# Mutations in a minibinder against a Thioalkalivibrio GIY-YIG protein

The target is a GIY-YIG domain-containing protein from Thioalkalivibrio.

Target sequence: MIVASPQPWYVYLLECRGARVYTGVTPRLEARLAAHRAGRGARFTRMYPPEQLLGAKVFPGHGEALREEQRIKRLPPAEKRRLAATWKRQNDGPEGTLDHEA

Starting binder: QELSYDEARSMLFDRYWDDLKDESPEFVKAIKKAGDELIKKYNSLDKIMEAFEKRYAEIFAEFEKRKKAANQ

Computed backbone of the complex, before any changes:
Amino acid sequence: MIVASPQPWYVYLLECRGARVYTGVTPRLEARLAAHRAGRGARFTRMYPPEQLLGAKVFPGHGEALREEQRIKRLPPAEKRRLAATWKRQNDGPEGTLDHEA
Amino acid sequence: QELSYDEARSMLFDRYWDDLKDESPEFVKAIKKAGDELIKKYNSLDKIMEAFEKRYAEIFAEFEKRKKAANQ
């Protein structure tokens, strides 16, 4: 039997060469970002080097993070960018740009 | 929450699915073997995931070295 206990997981969006957006999930955000920047993270981010972290969101567990990653991967690129911008505004504390209801 | 081995294995590799699709069969085989070994070694998904991330980066670096040596 394998037990899963709560720990934070991150879904993150990387802007990569050619306006591409890489979607990933990890329990160790800084380590995973470092791996991508060094070319050790994925073939995608080796082919299209990361240029900027667009945003990251914390989740209480890996199942919730995986579901959100799968949902985000199916979004058009423009919506992925808007989502990341929303995460940054909430983290940076602007007046909030939620669709009035979030 | 309790997970079966099949559920844990699926969750382990599903989050890497896009990354693995572009890798060589040999690399994918090494990654799957490492994941299976960790699942057998630990009863905690959190520990398995943490260890797997380290192993993934190590195996990835190893295969990149092999590619550089063979790129003649």

All structures and binding effects described here, however plausible, are computed predictions rather than measurements.

## Round 1: R15S

Binder loop residue Arg15 lies against target Trp9 and Val25. R15S is predicted to be a large improvement on the starting binder and becomes the working design. Ser15 contacts target Thr26, while binder Asp14 gains a hydrogen bond to target His62 and binder Asp18 replaces Asp19 in bonding to target Tyr22. Removing a long cationic side chain may let its neighbors settle.

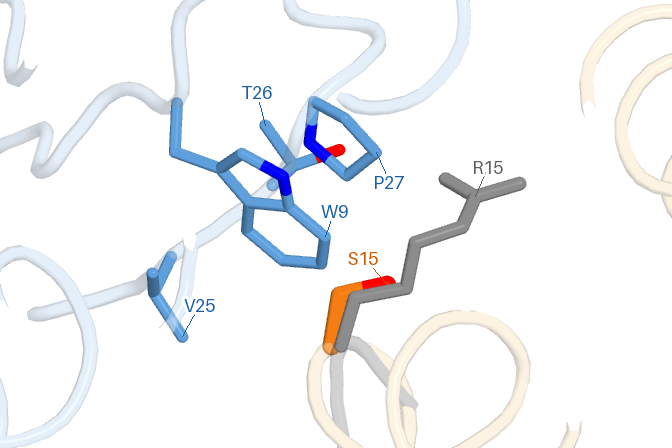
R15S, with the old binder overlaid on the new pose, shows the old side chain in gray, the new in orange, and target Trp9, Val25 and Thr26 in blue. Dashes in these pictures mark polar contacts in a single prediction; a bond that most other predictions lack is treated as absent in the text.

## Round 2: E2V, D19I, S44L, D46V

Binder Asp19 forms a salt bridge with target Arg32, and Glu2 contacts target Met1; binder Ser44 and Asp46 are peripheral. With these mutations, predicted binding is far poorer. No reliable complex emerges, possibly because isoleucine cannot keep the salt bridge.

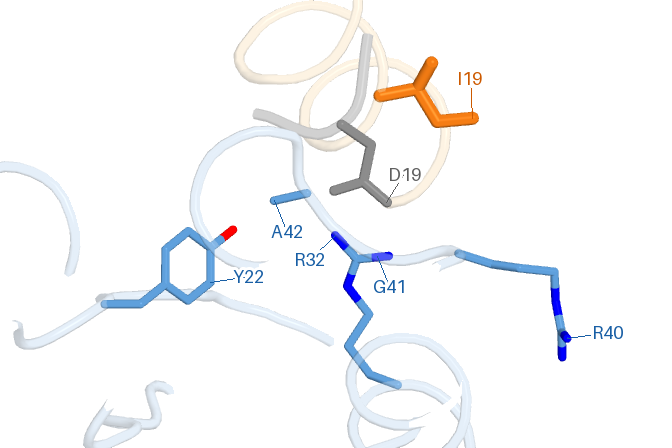
D19I near target Arg32, Gly41 and Ala42.

## Round 3: N43G

Binder loop residue Asn43 shares a backbone hydrogen bond with target Val3. N43G is predicted to strongly disfavor complex formation. The binder cannot be placed reliably, so no contacts explain the loss.

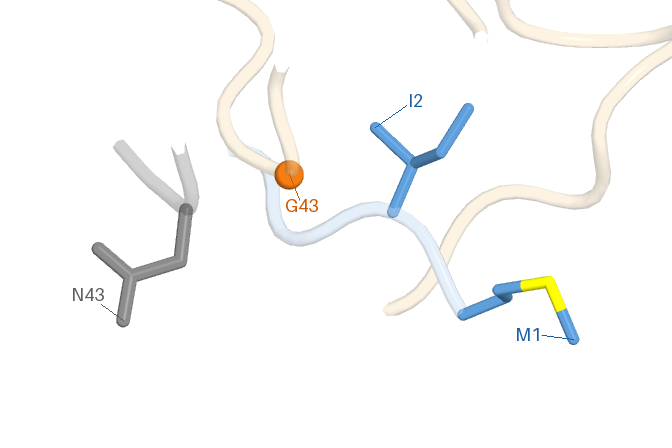
N43G beside target Met1 and Ile2.

## Round 4: D14A, S15Q, N43G, D46N

Binder Asp14 touches target His62 and Leu66, Ser15 meets target Thr26, Asn43 bonds to target Val3, and Asp46 grazes target Gln7. Predicted binding strength is higher than for the working design, and all four mutations are carried forward.

Ala14 rests against target Trp9 and Leu66, a nonpolar patch that plausibly suits a methyl group. Gln15 hydrogen-bonds to target Thr26 and, through its backbone, to target Arg32. Gly43 keeps the backbone bond, and Asn46 stays peripheral. No single mutation can be credited, and why N43G is tolerated here is unclear.

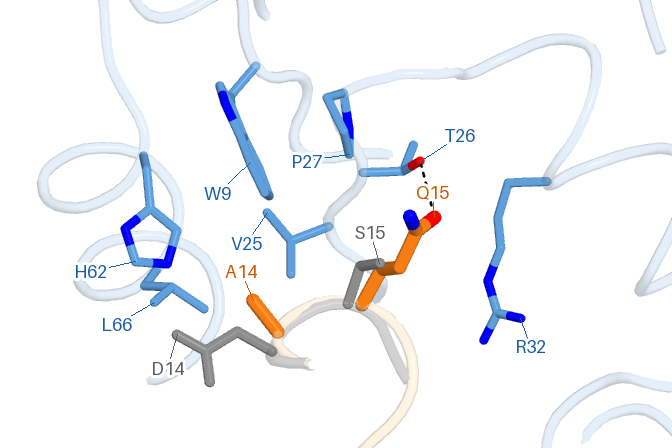
S15Q and D14A among target Trp9, Thr26, Arg32 and Leu66.

## Round 5: L45F

Binder Leu45, in helix 4, bonds to the backbone of target Val3 and touches target Ala4. When L45F is introduced, predicted binding is essentially unchanged, and leucine stays. Phenylalanine preserves both contacts, suggesting that extra bulk adds little.

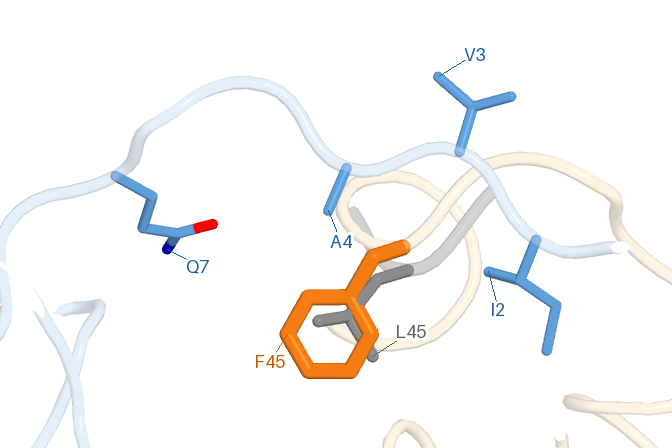
L45F beside target Val3 and Ala4.

## Round 6: W17R

Binder Trp17, in helix 2, has no persistent target contact. W17R strengthens predicted binding and is carried forward. Arg17 only brushes target Leu66 and Gln70, which does not explain the gain; a polar residue may simply suit this edge position.

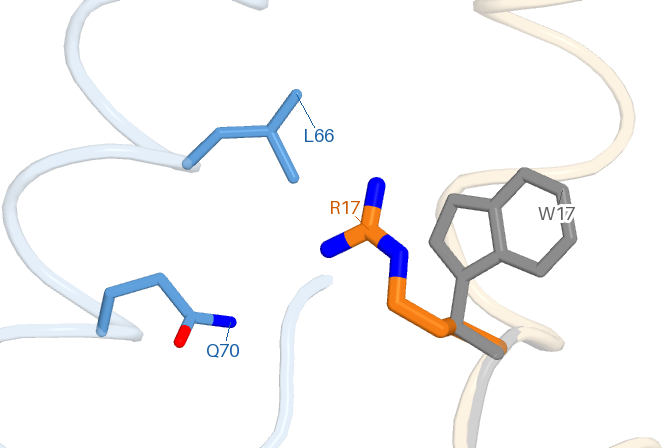
W17R near target Leu66 and Gln70.

## Round 7: F60E

Binder Phe60, in helix 4, lies against target Arg40 and Arg46. F60E is a large predicted regression. Glu60 forms a salt bridge with target Arg46, but both it and binder Ala57 lose target Arg40. Charge apparently cannot replace an aromatic face against these arginines.

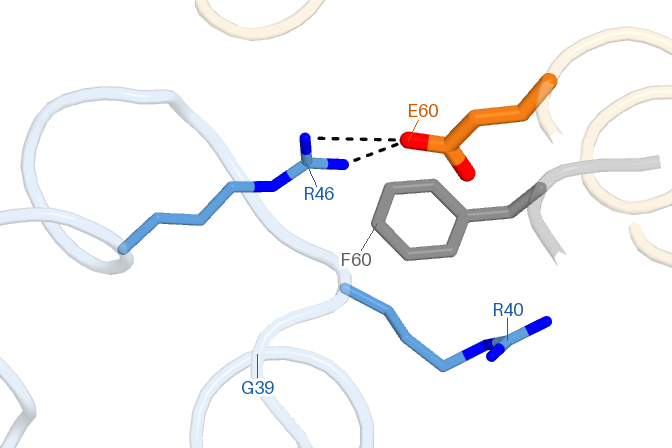
F60E with target Arg40 and Arg46.

## Round 8: Y56D

Binder Tyr56, in helix 4, only skims target Arg40. If Y56D is made, binding is expected to be far poorer. No dependable pose results; the ring may support the binder's own fold.

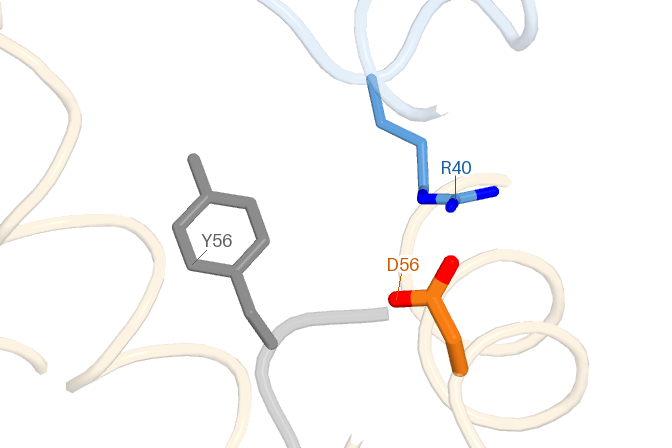
Y56D, overlaid on the earlier pose, near target Arg40.

## Round 9: E2H, A14G, E23M, S44K

Binder Glu2 touches target Met1, Ala14 meets target Trp9 and Leu66, Glu23 pairs with target Arg46, and binder Ser44 is peripheral. The combination is predicted to disfavor complex formation. His2 and Lys44 keep similar contacts, but Gly14 loses the nonpolar patch and Met23 the salt bridge. Either loss could contribute.

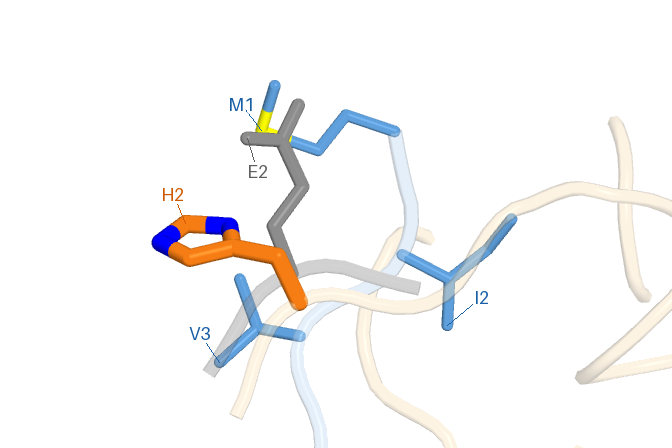
E2H beside target Met1, Ile2 and Val3.

## Round 10: S4T, M11Q, G43P, R66A

Binder Met11 contacts target Trp9 and His62, and Gly43 bonds to target Val3; binder Ser4 and Arg66 make little or no contact. Predicted binding strength is level with the working design, which is retained. Gln11 keeps only target His62, and Pro43 preserves the backbone bond, presumably through its carbonyl.

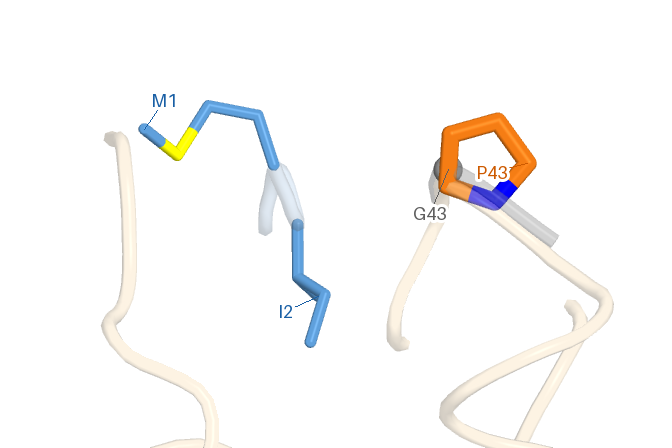
G43P near target Met1 and Ile2.

## Round 11: G43V

Binder Gly43 meets target Val3 through the backbone. When G43V is introduced, modelled binding is essentially unchanged, and glycine stays. The bond persists, consistent with an interaction that needs no particular side chain in this background.

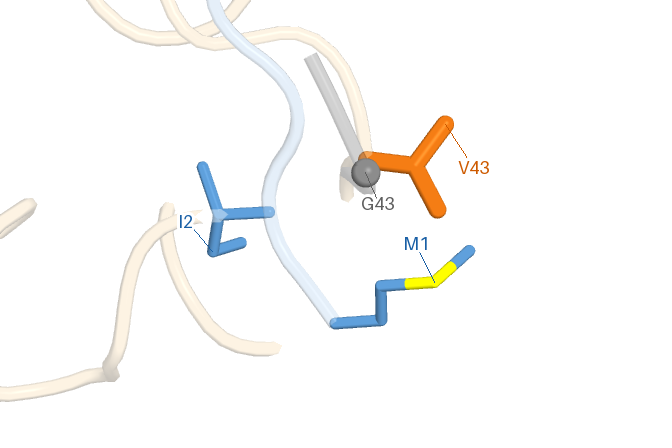
G43V near target Met1 and Ile2.

## Round 12: A57L

Binder Ala57, in helix 4, sits against target Arg40. A57L greatly weakens predicted binding. Leu57 keeps that contact, but binder Phe60 loses both target arginines and Ala14 loses target Trp9. The larger side chain may wedge the surfaces apart.

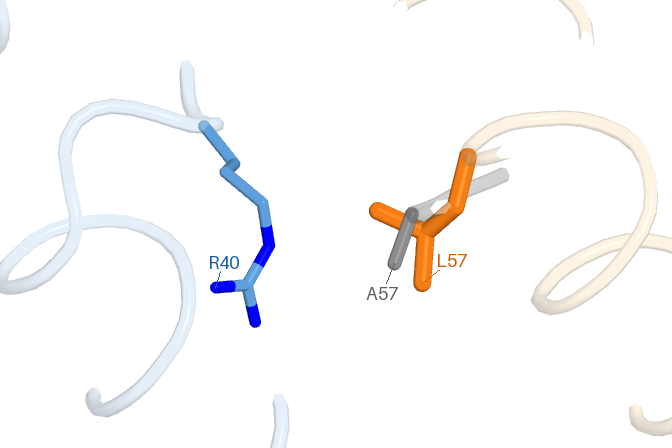
A57L beside target Arg40.

## Round 13: L3V, S4F, S10T, D18S

Binder strand residue Leu3 pairs with the backbone of target Ile2, while Asp18 bonds to target Tyr22 and Lys73; binder Ser4 and Ser10 make glancing contacts. The set is a large predicted regression. Phe4 and Thr10 gain contact, but Ser18 loses both polar bonds, and binder positions 1, 3 and 43 lose their backbone pairing. Either disruption could be responsible.

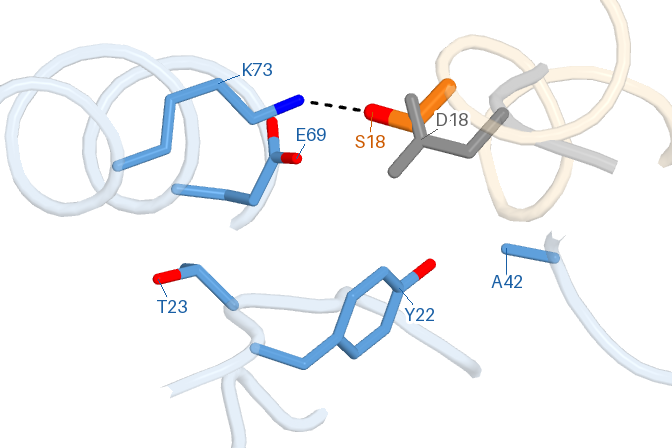
D18S among target Tyr22, Glu69 and Lys73.

## Round 14: E2V, D18S, D19P, L45P

Binder Asp18 and Asp19 pair with target Lys73 and Arg32, while binder Glu2 and Leu45 meet the target's N-terminal strand. If these mutations are made, binding is expected to be far poorer. No reliable complex is found. Both salt-bridging groups are gone, and the prolines may distort their helices.

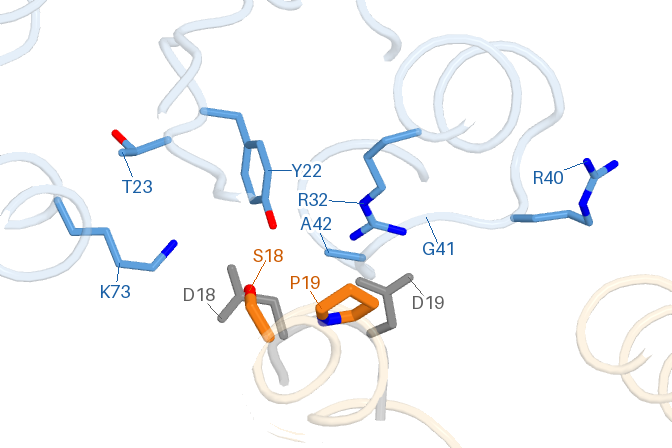
D19P and D18S, overlaid on the earlier pose, near target Tyr22, Arg32 and Lys73.

## Round 15: S44D

Binder loop residue Ser44 lightly brushes target Ile2 and Val3. S44D is predicted to leave complex formation unaffected and is not kept. Aspartate is equally peripheral, which probably explains the tolerance.

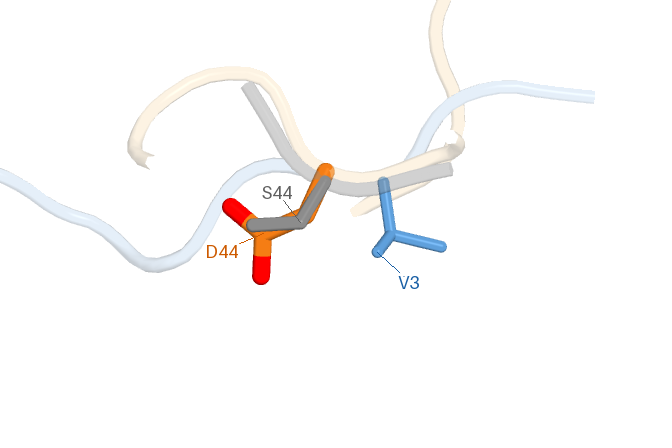
S44D beside target Val3.

## Round 16: Q1K, D19A, L45F, E53Q

Binder Gln1 and Leu45 bond to the target's N-terminal strand; binder Asp19 and Glu53 pair with target Arg32 and Arg28. Predicted binding strength is far lower than for the working design. The pose is uncertain. Since L45F alone was neutral, the two lost carboxylates are plausible causes.

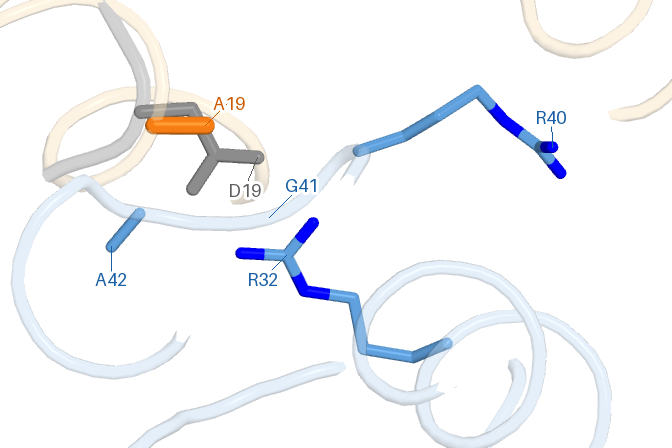
D19A, overlaid on the earlier pose, near target Arg32 and Ala42.

## Round 17: E53Q

Binder Glu53, in helix 4, lies along target Arg28 in a salt bridge. When E53Q is introduced alone, predicted binding is greatly weakened. Gln53 loses that arginine and only grazes target Ala31. Because glutamine is similar in size, the charge appears decisive.

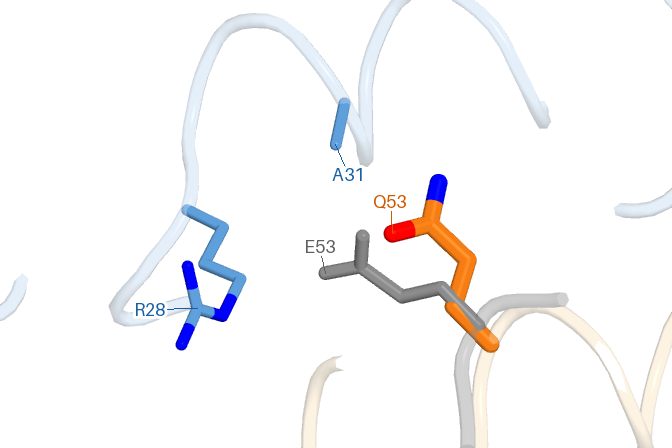
E53Q with target Arg28 and Ala31.

## Round 18: L45F, I48K, E50D, E53F

In binder helix 4, Leu45 and Ile48 face the target's N-terminal strand, while Glu50 and Glu53 face target Arg28. These mutations greatly weaken predicted binding. Phe53 touches that arginine and Asp50 forms a salt bridge with it, apparently without compensating. Lys48 also brings charge against nonpolar target Ile2, and binder Gly43 loses its backbone bond.

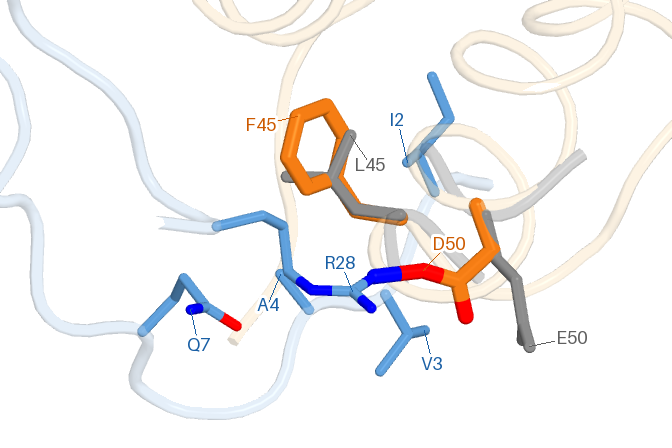
L45F and E50D with target Val3, Ala4 and Arg28.

## Round 19: D19E, L45V, F60L, E64K

Binder Asp19 pairs with target Arg32, and Leu45 with target Val3; binder Phe60 and Glu64 both engage target Arg46. The set is a predicted regression. Glu19 and Val45 preserve their contacts, but Leu60 and Lys64 both lose target Arg46, suggesting that the missing ring or reversed charge is costly.

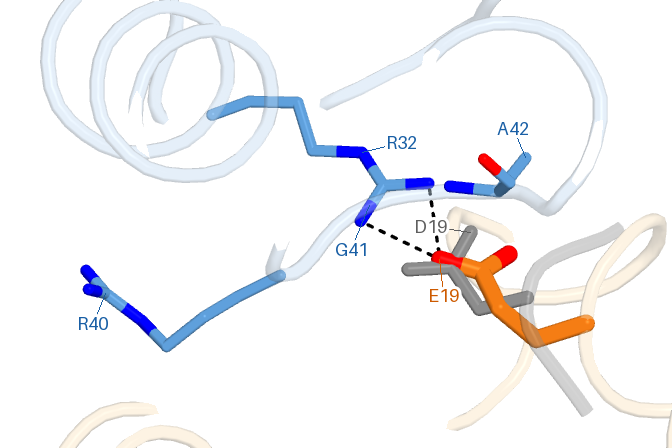
D19E near target Arg32, Gly41 and Ala42.

## Final design: D14A, R15Q, W17R, N43G, D46N

The best design overall comes from round 6. It has a confidently modelled interface and is predicted to bind far better than the start.

Final binder: QELSYDEARSMLFAQYRDDLKDESPEFVKAIKKAGDELIKKYGSLNKIMEAFEKRYAEIFAEFEKRKKAANQ

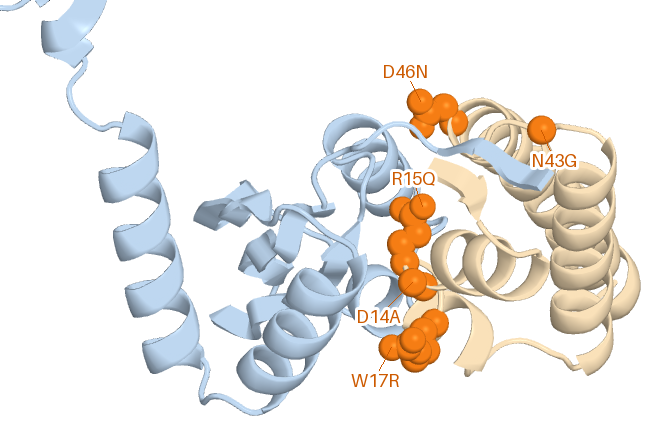
The final complex shows the target in pale blue, the binder in pale orange, and side chains differing from the start as orange spheres.

## What the predictions favor

The predictions favor backbone pairing of binder positions 1, 3, 43 and 45 with the target's N-terminal strand. Positions 43 to 45 accept several side chains, although Gly43 depends on context. Acidic binder residues suit the target's basic ones: most clearly Glu53 with target Arg28 and, judging from combined mutations, Asp18 with target Lys73, Asp19 with target Arg32, and Glu23 and Glu64 with target Arg46.

Elsewhere on the binder, they favor aromatic rings at 56 and 60, alanine at 57 and probably 14, a neutral polar residue at 15, and arginine over tryptophan at 17. They disfavor neutralizing the salt bridges, crowding position 57, and exchanging either ring for an acid, even next to a target arginine.